Variants of an antibody Fv against a protein adenylyltransferase

The target, a protein adenylyltransferase: MENLTKEIILEEIEKNKQTLKKLGVKTLTLFGSFARDEQKKSSDIDFLVEFEEGRGLFDDYMGALHFLEELFNKKIDLVKPHLVKNALKPYILEGVKYDTKI

The starting antibody Fv: VH: EVQLVQSGAEVKKPGSSVKVSCKASGGTFSSSAFSWVRQAPGQGLEWMGGISPILGTINYAQKFQGRVTITADESTSTAYMELSSLRSEDTAVYYCARHHGPFFIEIESWGQGTLVTVSS VL: NFMLTQPHSVSESPGKTVTISCTRSSGNIDIYFVYWYQQRPGSAPTTVIYRDDERPSGVPDRFSGSIDSSSNSASLTISGLKTEDEADYYCQSADPSYDGLVFGGGTKLTVL

Predicted starting complex, target first:
């Protein structure tokens, strides 16, 4: 999708909630350039992901990553919150974010 | 300070199992995660998995899933790694590593290493 | 697969500067801390850089770490090389697929 916006991204996630739920996804939060409306054609799409308790192992994580890459035809950076550098947490959390509860 | 002391070197036959111990002394065991990292002769460092007692989690690298079992005994402040169905390519030095906190992110200290030799 | 790629070997003369690169194959290197370890023959690894660019107590200030977002890489720089710096060097960062660690393949530094 060449003209992706945060609104289009959130619409596509809503359409595909059941697939993401089957992959164990509880929450997706859009952050980064797409959340700030500063994206370029080459921009990656950045998501924070939270999985249901007991989920998020290799198959779930890679399944979600590949699904989102196929859905948007773009490179996805799929980030687990507990791995983020402490210095970056305020920057990421204070930016424009769009949560989609699955 | 906190030291990690590992069990001694072992010589094993193909198809057997090995269990390496890692005793932590001088610190609080349950608040830190512990990792197992191996190094074959002349090769690099390879994360095998780890245990976080306070989070109640045990994580394994995909390569070792099904062959490695990592456990901990809080009463003795000892972490264990057991590798089954040994092959000659499992010949390596096995290190335990203590993390700064409960996540597998920052290594604070290393054990001295345990050489496991697998030979026919 | 989440990989960290390092040059196999580097060499430089005493007193000179060397830089060892560590390139992340997937995911944004800016999100995850990078750690650097020195390993001398027969010894366990020791930390020389933590959290991208911080030095543990006792590590000389000629060791420095940096991140290059445009190449998705980290670098270890050792200035004023000494023969005692001859060792293997490993970078390490997070692997979100297991909530675990990934190590670079290691770089043998030779001081000629």
């Amino acid at each position: 999708m060449e003209n992706l916006t945060k609104e289009i991204i959130l619409e596509e996630i809503e359409k595909n909630k059941q697939t993401l739920k089957k992959l164990g996804v509880k929450t997706l939060t859009l952050f980064g350039s797409f959340a700030r409306d500063e994206q370029k054609k080459s921009s990656d799409i950045d998501f924070l992901v939270e999985f249901e308790e007991g989920r998020g192992l290799f198959d779930d994580y890679m399944g979600a990553l590949h699904f989102l890459e196929e859905l948007f035809n773009k490179k996805i950076d799929l980030v687990k919150p507990h791995l983020v550098k402490n210095a970056l947490k305020p920057y990421i959390l204070e930016g424009v974010k769009y949560d989609t509860k699955i | 300070e906190v030291q990690l002391v590992q069990s001694g070197a072992e010589v094993k036959k193909p198809g057997s199992s090995v269990k390496v111990s890692c005793k932590a002394s001088g610190g609080t065991f349950s608040s830190s995660a512990f990792s197992w990292v191996r190094q074959a002769p002349g090769q690099g460092l390879e994360w095998m998995g780890g245990i976080s007692p306070i989070l109640g989690t045990i994580n394994y690298a995909q390569k070792f899933q099904g062959r490695v079992t990592i456990t901990a005994d809080e009463s003795t402040s000892t972490a264990y790694m057991e590798l089954s169905s040994l092959r000659s390519e499992d010949t390596a030095v096995y290190y335990c590593a203590r993390h700064h906190g409960p996540f597998f992110i920052e290594i604070e200290s290393w054990g001295q290493g345990t050489l496991v030799t697998v030979s026919s | 697969n989440f990989m960290l790629t390092q040059p196999h070997s580097v060499s430089e003369s005493p007193g000179k500067t060397v830089t060892i690169s560590c390139t992340r194959s997937s995911g944004n290197i800016d999100i995850y801390f990078v750690y650097w370890y020195q390993q001398r023959p027969g010894s366990a690894p020791t930390t020389v850089i933590y959290r991208d660019d911080e030095r543990p107590s006792g590590v000389p200030d000629r060791f420095s770490g940096s991140i290059d977002s445009s190449s998705n890489s980290a670098s270890l720089t050792i200035s004023g090389l000494k023969t005692e710096d001859e060792a293997d060097y490993y970078c390490q960062s997070a692997d979100p697929s297991y909530d675990g660690l990934v190590f670079g393949g290691g770089t043998k530094l030779t001081v000629l």

HC and LC mark the antibody's heavy and light chains, each numbered sequentially rather than by an antibody scheme. All structures and effects on binding are computed, and none has been tested by experiment.

The target site combines a helical face bearing Phe58, Tyr61 and Met62 with a stretch from Asp77 to Lys85, where hydrophobic residues lie among two lysines. LC CDR3 spans the helical face and target Lys80, while LC CDR1 and CDR2 meet target Lys85. HC CDR3 rests on target His82 and Leu83. Each variant is compared with the baseline, the best design so far.

Q: What happens on changing LC proline 96 to leucine?

A: The modelled interaction gets much weaker. In the baseline, this CDR3 proline lies against target Tyr61, and its backbone hydrogen-bonds to target Lys80. The leucine variant cannot be placed reliably, perhaps because the loop needs the rigid ring to hold its shape.

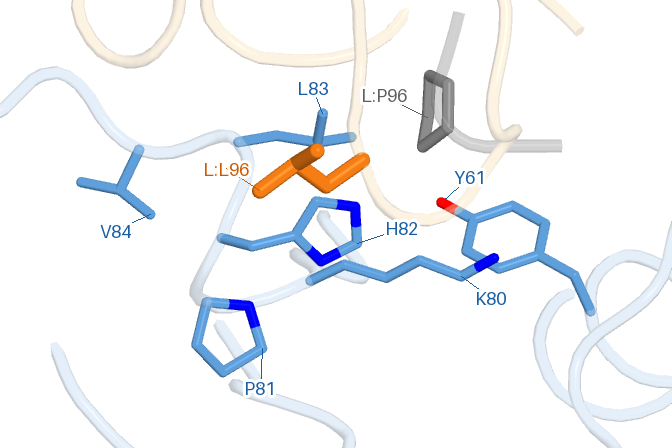
LC proline 96 to leucine is overlaid on the baseline pose near target Tyr61 and Lys80, with the old side chain gray, the new one orange and target residues blue. Throughout, dashed lines are the polar contacts of just the one model drawn; the text goes by what most predictions agree on, which may be fewer bonds.

Q: What about LC isoleucine 31 to glutamine?

A: This also greatly weakens the modelled interaction. The CDR1 isoleucine nestles against target Val79 and Val84 and shares a backbone hydrogen bond with target Lys85. Glutamine leaves the pose uncertain, and its polar amide is probably a poor match for the valines.

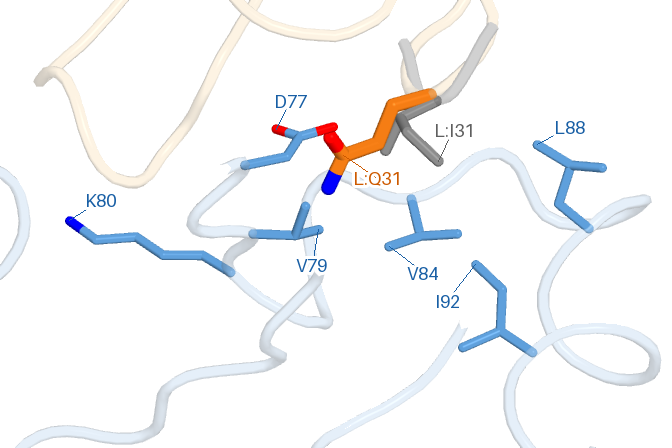
LC isoleucine 31 to glutamine is overlaid on the baseline pose beside target Val79 and Val84.

Q: How does LC aspartate 99 to tyrosine fare?

A: The modelled interaction becomes far weaker. This CDR3 aspartate lies against target Lys80 and forms a salt bridge with it. Tyrosine replaces the charge with a bulky ring, which may explain why no dependable pose emerges.

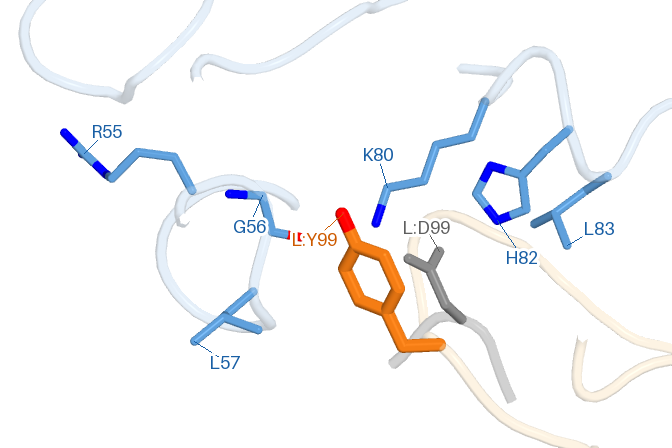
LC aspartate 99 to tyrosine is overlaid on the baseline pose near target Leu57, Lys80 and His82.

Q: What does LC aspartate 30 to arginine do?

A: The modelled interaction gets stronger, and this variant becomes the baseline. Either residue at this CDR1 position hydrogen-bonds to target Lys85 through its backbone, so the contacts do not explain the gain.

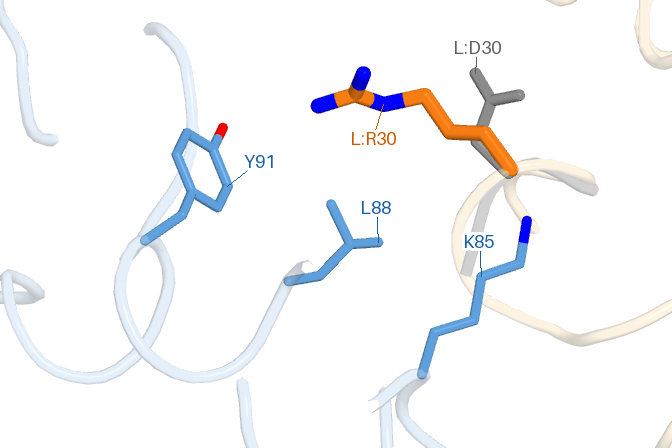
LC aspartate 30 to arginine appears with target Lys85, Leu88 and Tyr91.

Q: With LC Arg30 in place, what comes of LC aspartate 99 to tyrosine?

A: Again the modelled interaction is much weaker. Tyrosine cannot replace the salt bridge to target Lys80, and the pose is unreliable on this background too.

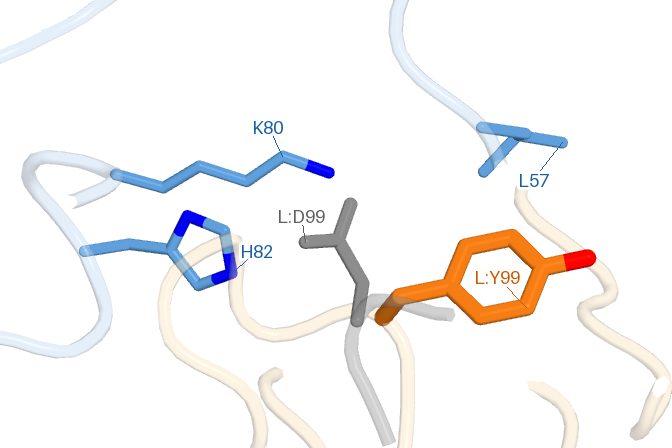
LC aspartate 99 to tyrosine is overlaid on the updated baseline pose near target Leu57, Lys80 and His82.

Q: What is the effect of LC tyrosine 32 to valine?

A: It weakens the modelled interaction. Both CDR1 side chains touch target Leu83, but contacts shift elsewhere. HC Ile105 gains target His82, and LC Pro96 settles against target Lys80 and Leu83, while LC Phe2 loses target Tyr61 and LC Ser97 loses target Met62. The smaller residue may let the antibody shift at the expense of the helical face.

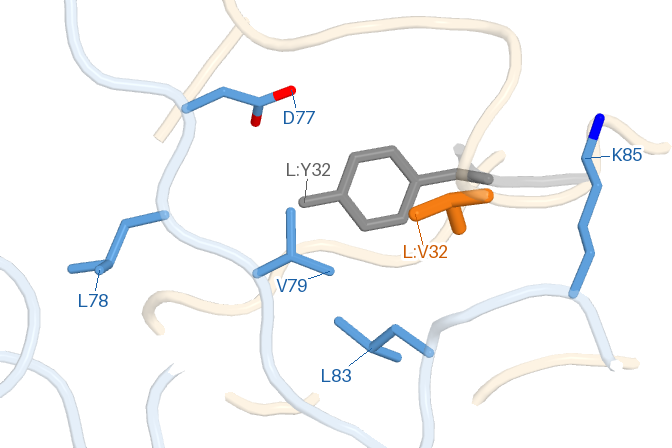
LC tyrosine 32 to valine is shown near target Val79, Leu83 and Lys85.

Q: And HC isoleucine 105 to tryptophan?

A: The modelled interaction gets weaker. Tryptophan keeps this CDR3 position against target Leu83, and LC Asp99 gains a hydrogen bond to target His82. These contacts do not account for the loss, though the large ring may fit less comfortably.

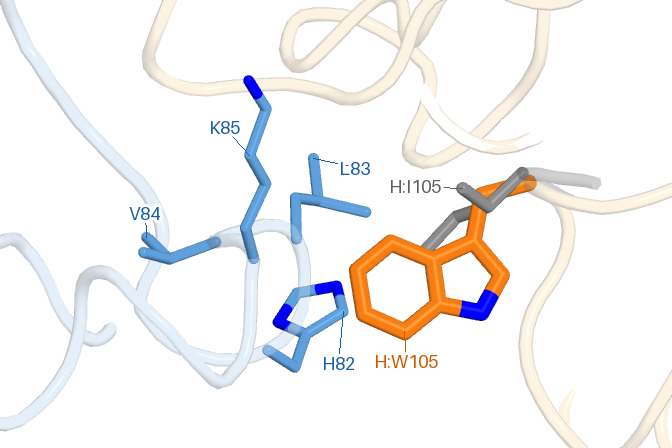
HC isoleucine 105 to tryptophan appears beside target His82 and Leu83.

Q: What follows from LC aspartate 99 to glutamate?

A: A much weaker modelled interaction results, with no trustworthy pose. Glutamate retains the charge that pairs with target Lys80 but is one carbon longer. This suggests that the position depends on reach as well as charge.

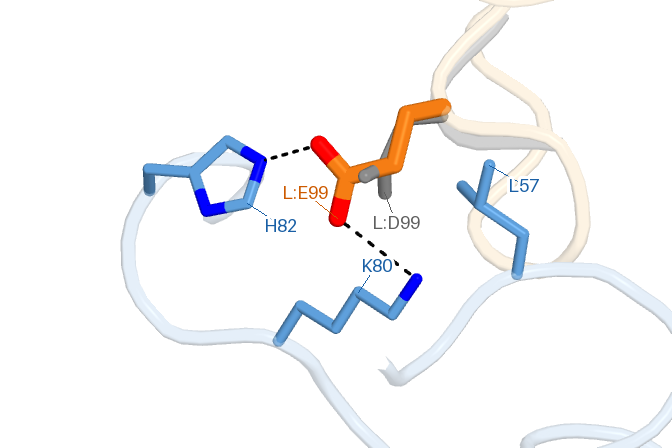
LC aspartate 99 to glutamate is shown with target Leu57, Lys80 and His82.

Q: How does LC serine 26 to arginine compare?

A: The modelled interaction grows stronger, and the mutation is carried forward. Serine has no consistent contact with the target from this CDR1 position. The longer arginine reaches target Leu65 and forms a salt bridge with target Glu69, probably helping by extending the interface along the helix.

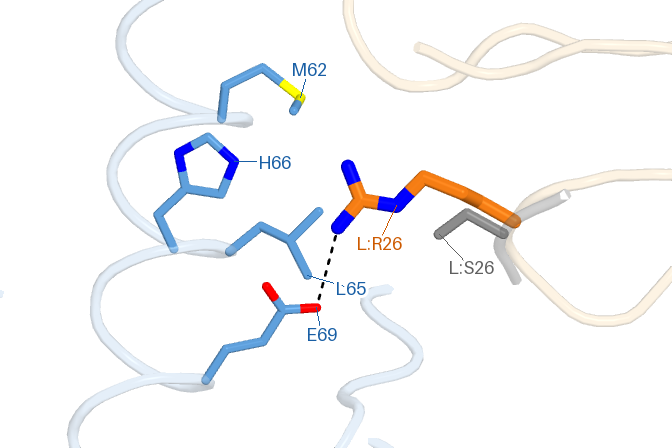
LC serine 26 to arginine appears with target Leu65, His66 and Glu69.

Q: What happens with LC phenylalanine 33 to glutamate?

A: This strengthens the modelled interaction and joins the baseline. Both the old and new CDR1 residues lie against target Lys85. A negative side chain plausibly suits that positive neighbour better, although it forms no salt bridge in the model.

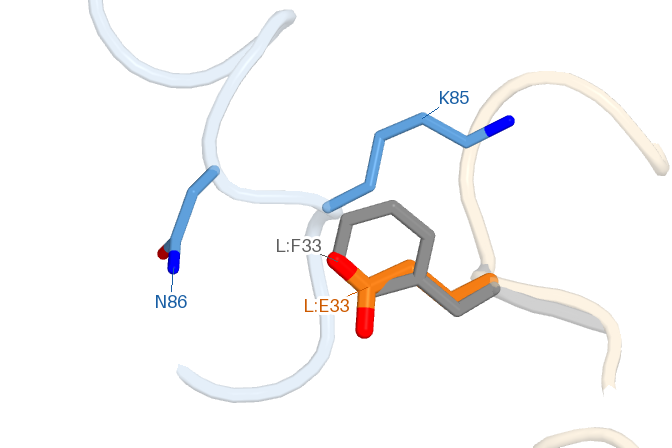
LC phenylalanine 33 to glutamate is shown beside target Lys85 and Asn86.

Q: What does HC isoleucine 58 to threonine do?

A: The modelled interaction is essentially unchanged, and the baseline keeps isoleucine. Neither residue steadily touches the target from this CDR2 position, which likely explains the tolerance.

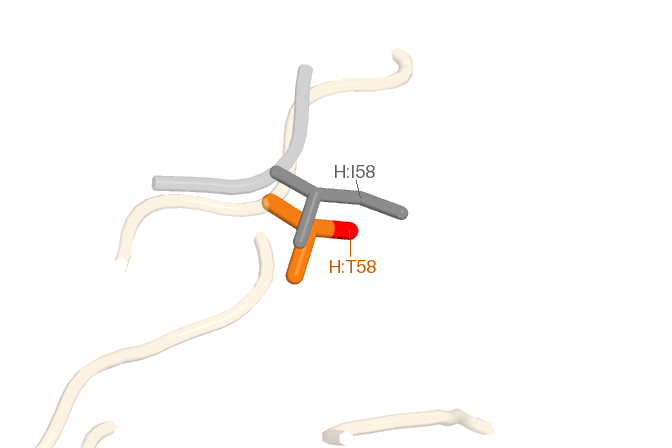
HC isoleucine 58 to threonine is shown with no target residue near enough to draw.

Q: What about LC alanine 94 to valine?

A: The modelled interaction stays about level, so alanine remains. Both CDR3 residues touch target Leu83. There seems to be room for the extra methyl groups, but they find no new partner.

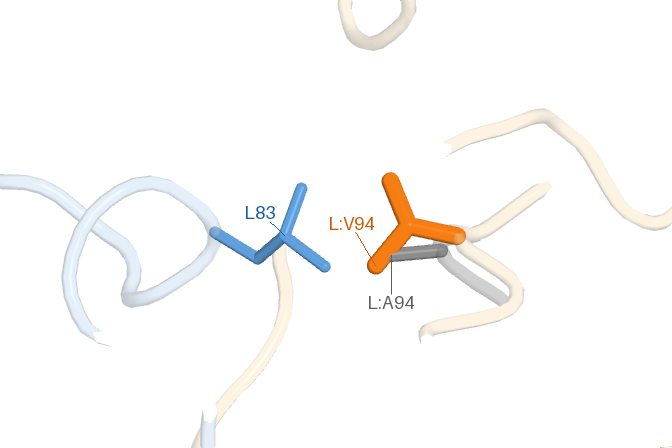
LC alanine 94 to valine appears next to target Leu83.

Q: How does LC proline 96 to asparagine fare?

A: The modelled interaction weakens sharply. Asparagine preserves the contact with target Tyr61 and the backbone bond to target Lys80, and it adds contact with target Leu83 and a hydrogen bond to the Lys80 backbone. Added contacts therefore need not mean a better design. As with leucine, the cost may lie in losing proline's constraint on the loop.

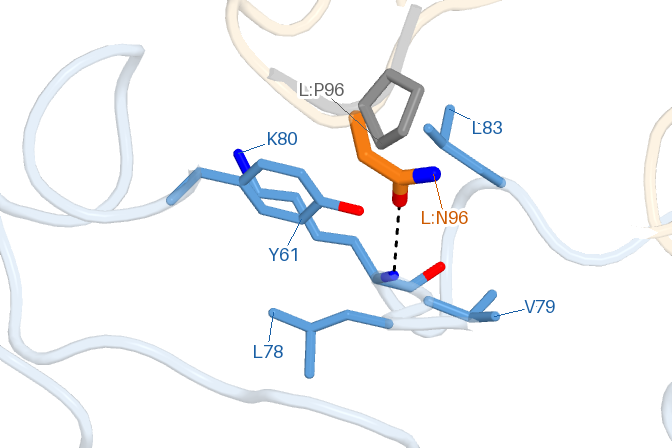
LC proline 96 to asparagine is shown among target Tyr61, Lys80 and Leu83.

Q: What comes of LC aspartate 99 to glutamine?

A: The modelled interaction is far weaker. Glutamine still rests against target Lys80, but the neutral amide loses the salt bridge. Together with tyrosine and glutamate, it points to a need for a side chain that is both short and negative.

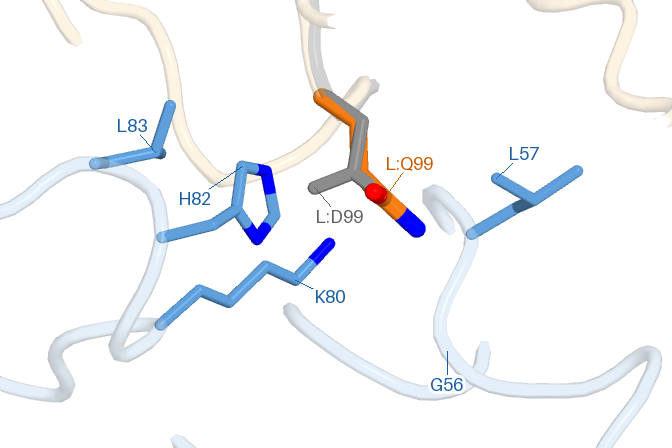
LC aspartate 99 to glutamine appears with target Leu57, Lys80 and His82.

Q: What is the effect of LC tyrosine 32 to phenylalanine?

A: The modelled interaction gets weaker. The ring still meets target Leu83, so the contacts offer no clear reason. Phenylalanine and valine both lack tyrosine's hydroxyl, which may matter even though no hydrogen bond from it to the target is seen.

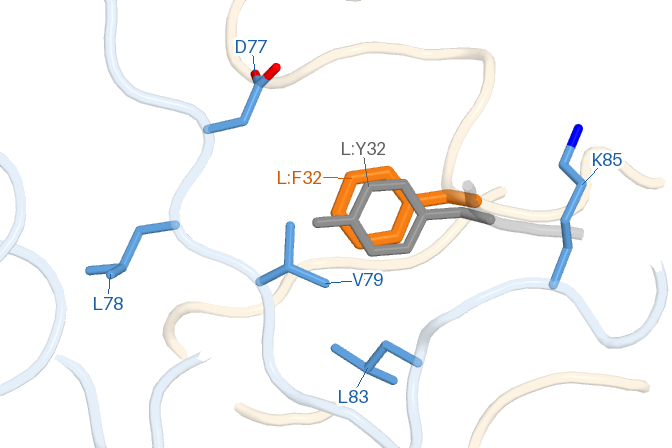
LC tyrosine 32 to phenylalanine is shown near target Asp77, Leu83 and Lys85.

Q: And LC aspartate 52 to tryptophan?

A: This makes the modelled interaction much weaker. The CDR2 aspartate forms a salt bridge with target Lys85, whereas the tryptophan variant finds no convincing placement. Lost charge, added bulk or both could be responsible.

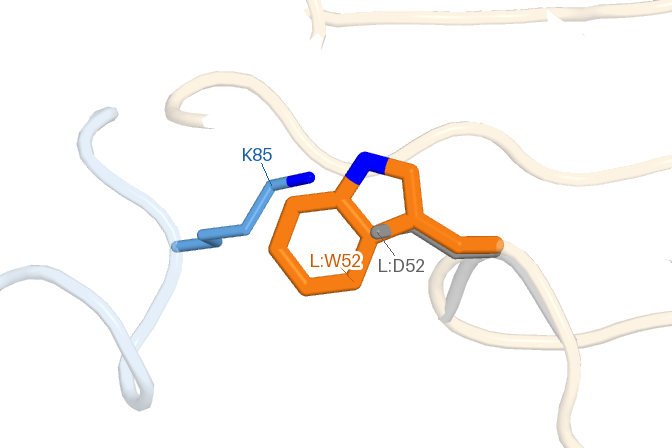
LC aspartate 52 to tryptophan is overlaid on the baseline pose beside target Lys85.

Q: Which design comes out best overall?

A: It combines three LC CDR1 mutations: serine 26 to arginine, aspartate 30 to arginine and phenylalanine 33 to glutamate. Its modelled interaction is much stronger than that of the starting design, and its interface is predicted with confidence.

Its sequence: VH: EVQLVQSGAEVKKPGSSVKVSCKASGGTFSSSAFSWVRQAPGQGLEWMGGISPILGTINYAQKFQGRVTITADESTSTAYMELSSLRSEDTAVYYCARHHGPFFIEIESWGQGTLVTVSS VL: NFMLTQPHSVSESPGKTVTISCTRSRGNIRIYEVYWYQQRPGSAPTTVIYRDDERPSGVPDRFSGSIDSSSNSASLTISGLKTEDEADYYCQSADPSYDGLVFGGGTKLTVL

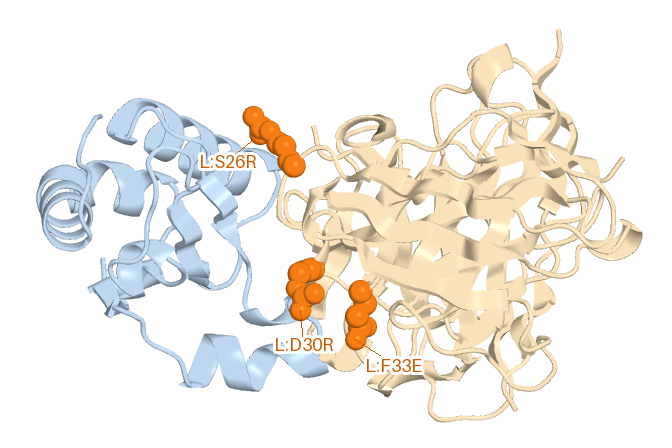
The whole final complex shows the target in pale blue and the antibody in pale orange, with side chains that differ from the start as orange spheres.

Q: What does this target want from a binder?

A: The predictions favor matched charges around a hydrophobic centre. Target Lys80 is best served by the short acid LC Asp99, target Lys85 by LC Asp52 with LC Glu33 alongside, and target Glu69 by the long, positive LC Arg26. They also favor arginine over aspartate at LC position 30, for reasons the contacts leave open.

In the centre, they favor hydrophobic LC Ile31 against target Val79 and Val84, rigid LC Pro96 against target Tyr61, and LC Tyr32 and HC Ile105 around target Leu83. LC Ser97 and Tyr98 cover target Phe58, though no variant tests them. HC position 58 tolerates threonine and LC position 94 tolerates valine, without gain.

The predictions argue against replacing LC Pro96 or either salt-bridging aspartate, putting a polar residue at LC position 31, or adding a bulky ring at HC position 105. Even close substitutes, glutamate for LC Asp99 and phenylalanine for LC Tyr32, weaken the modelled interaction.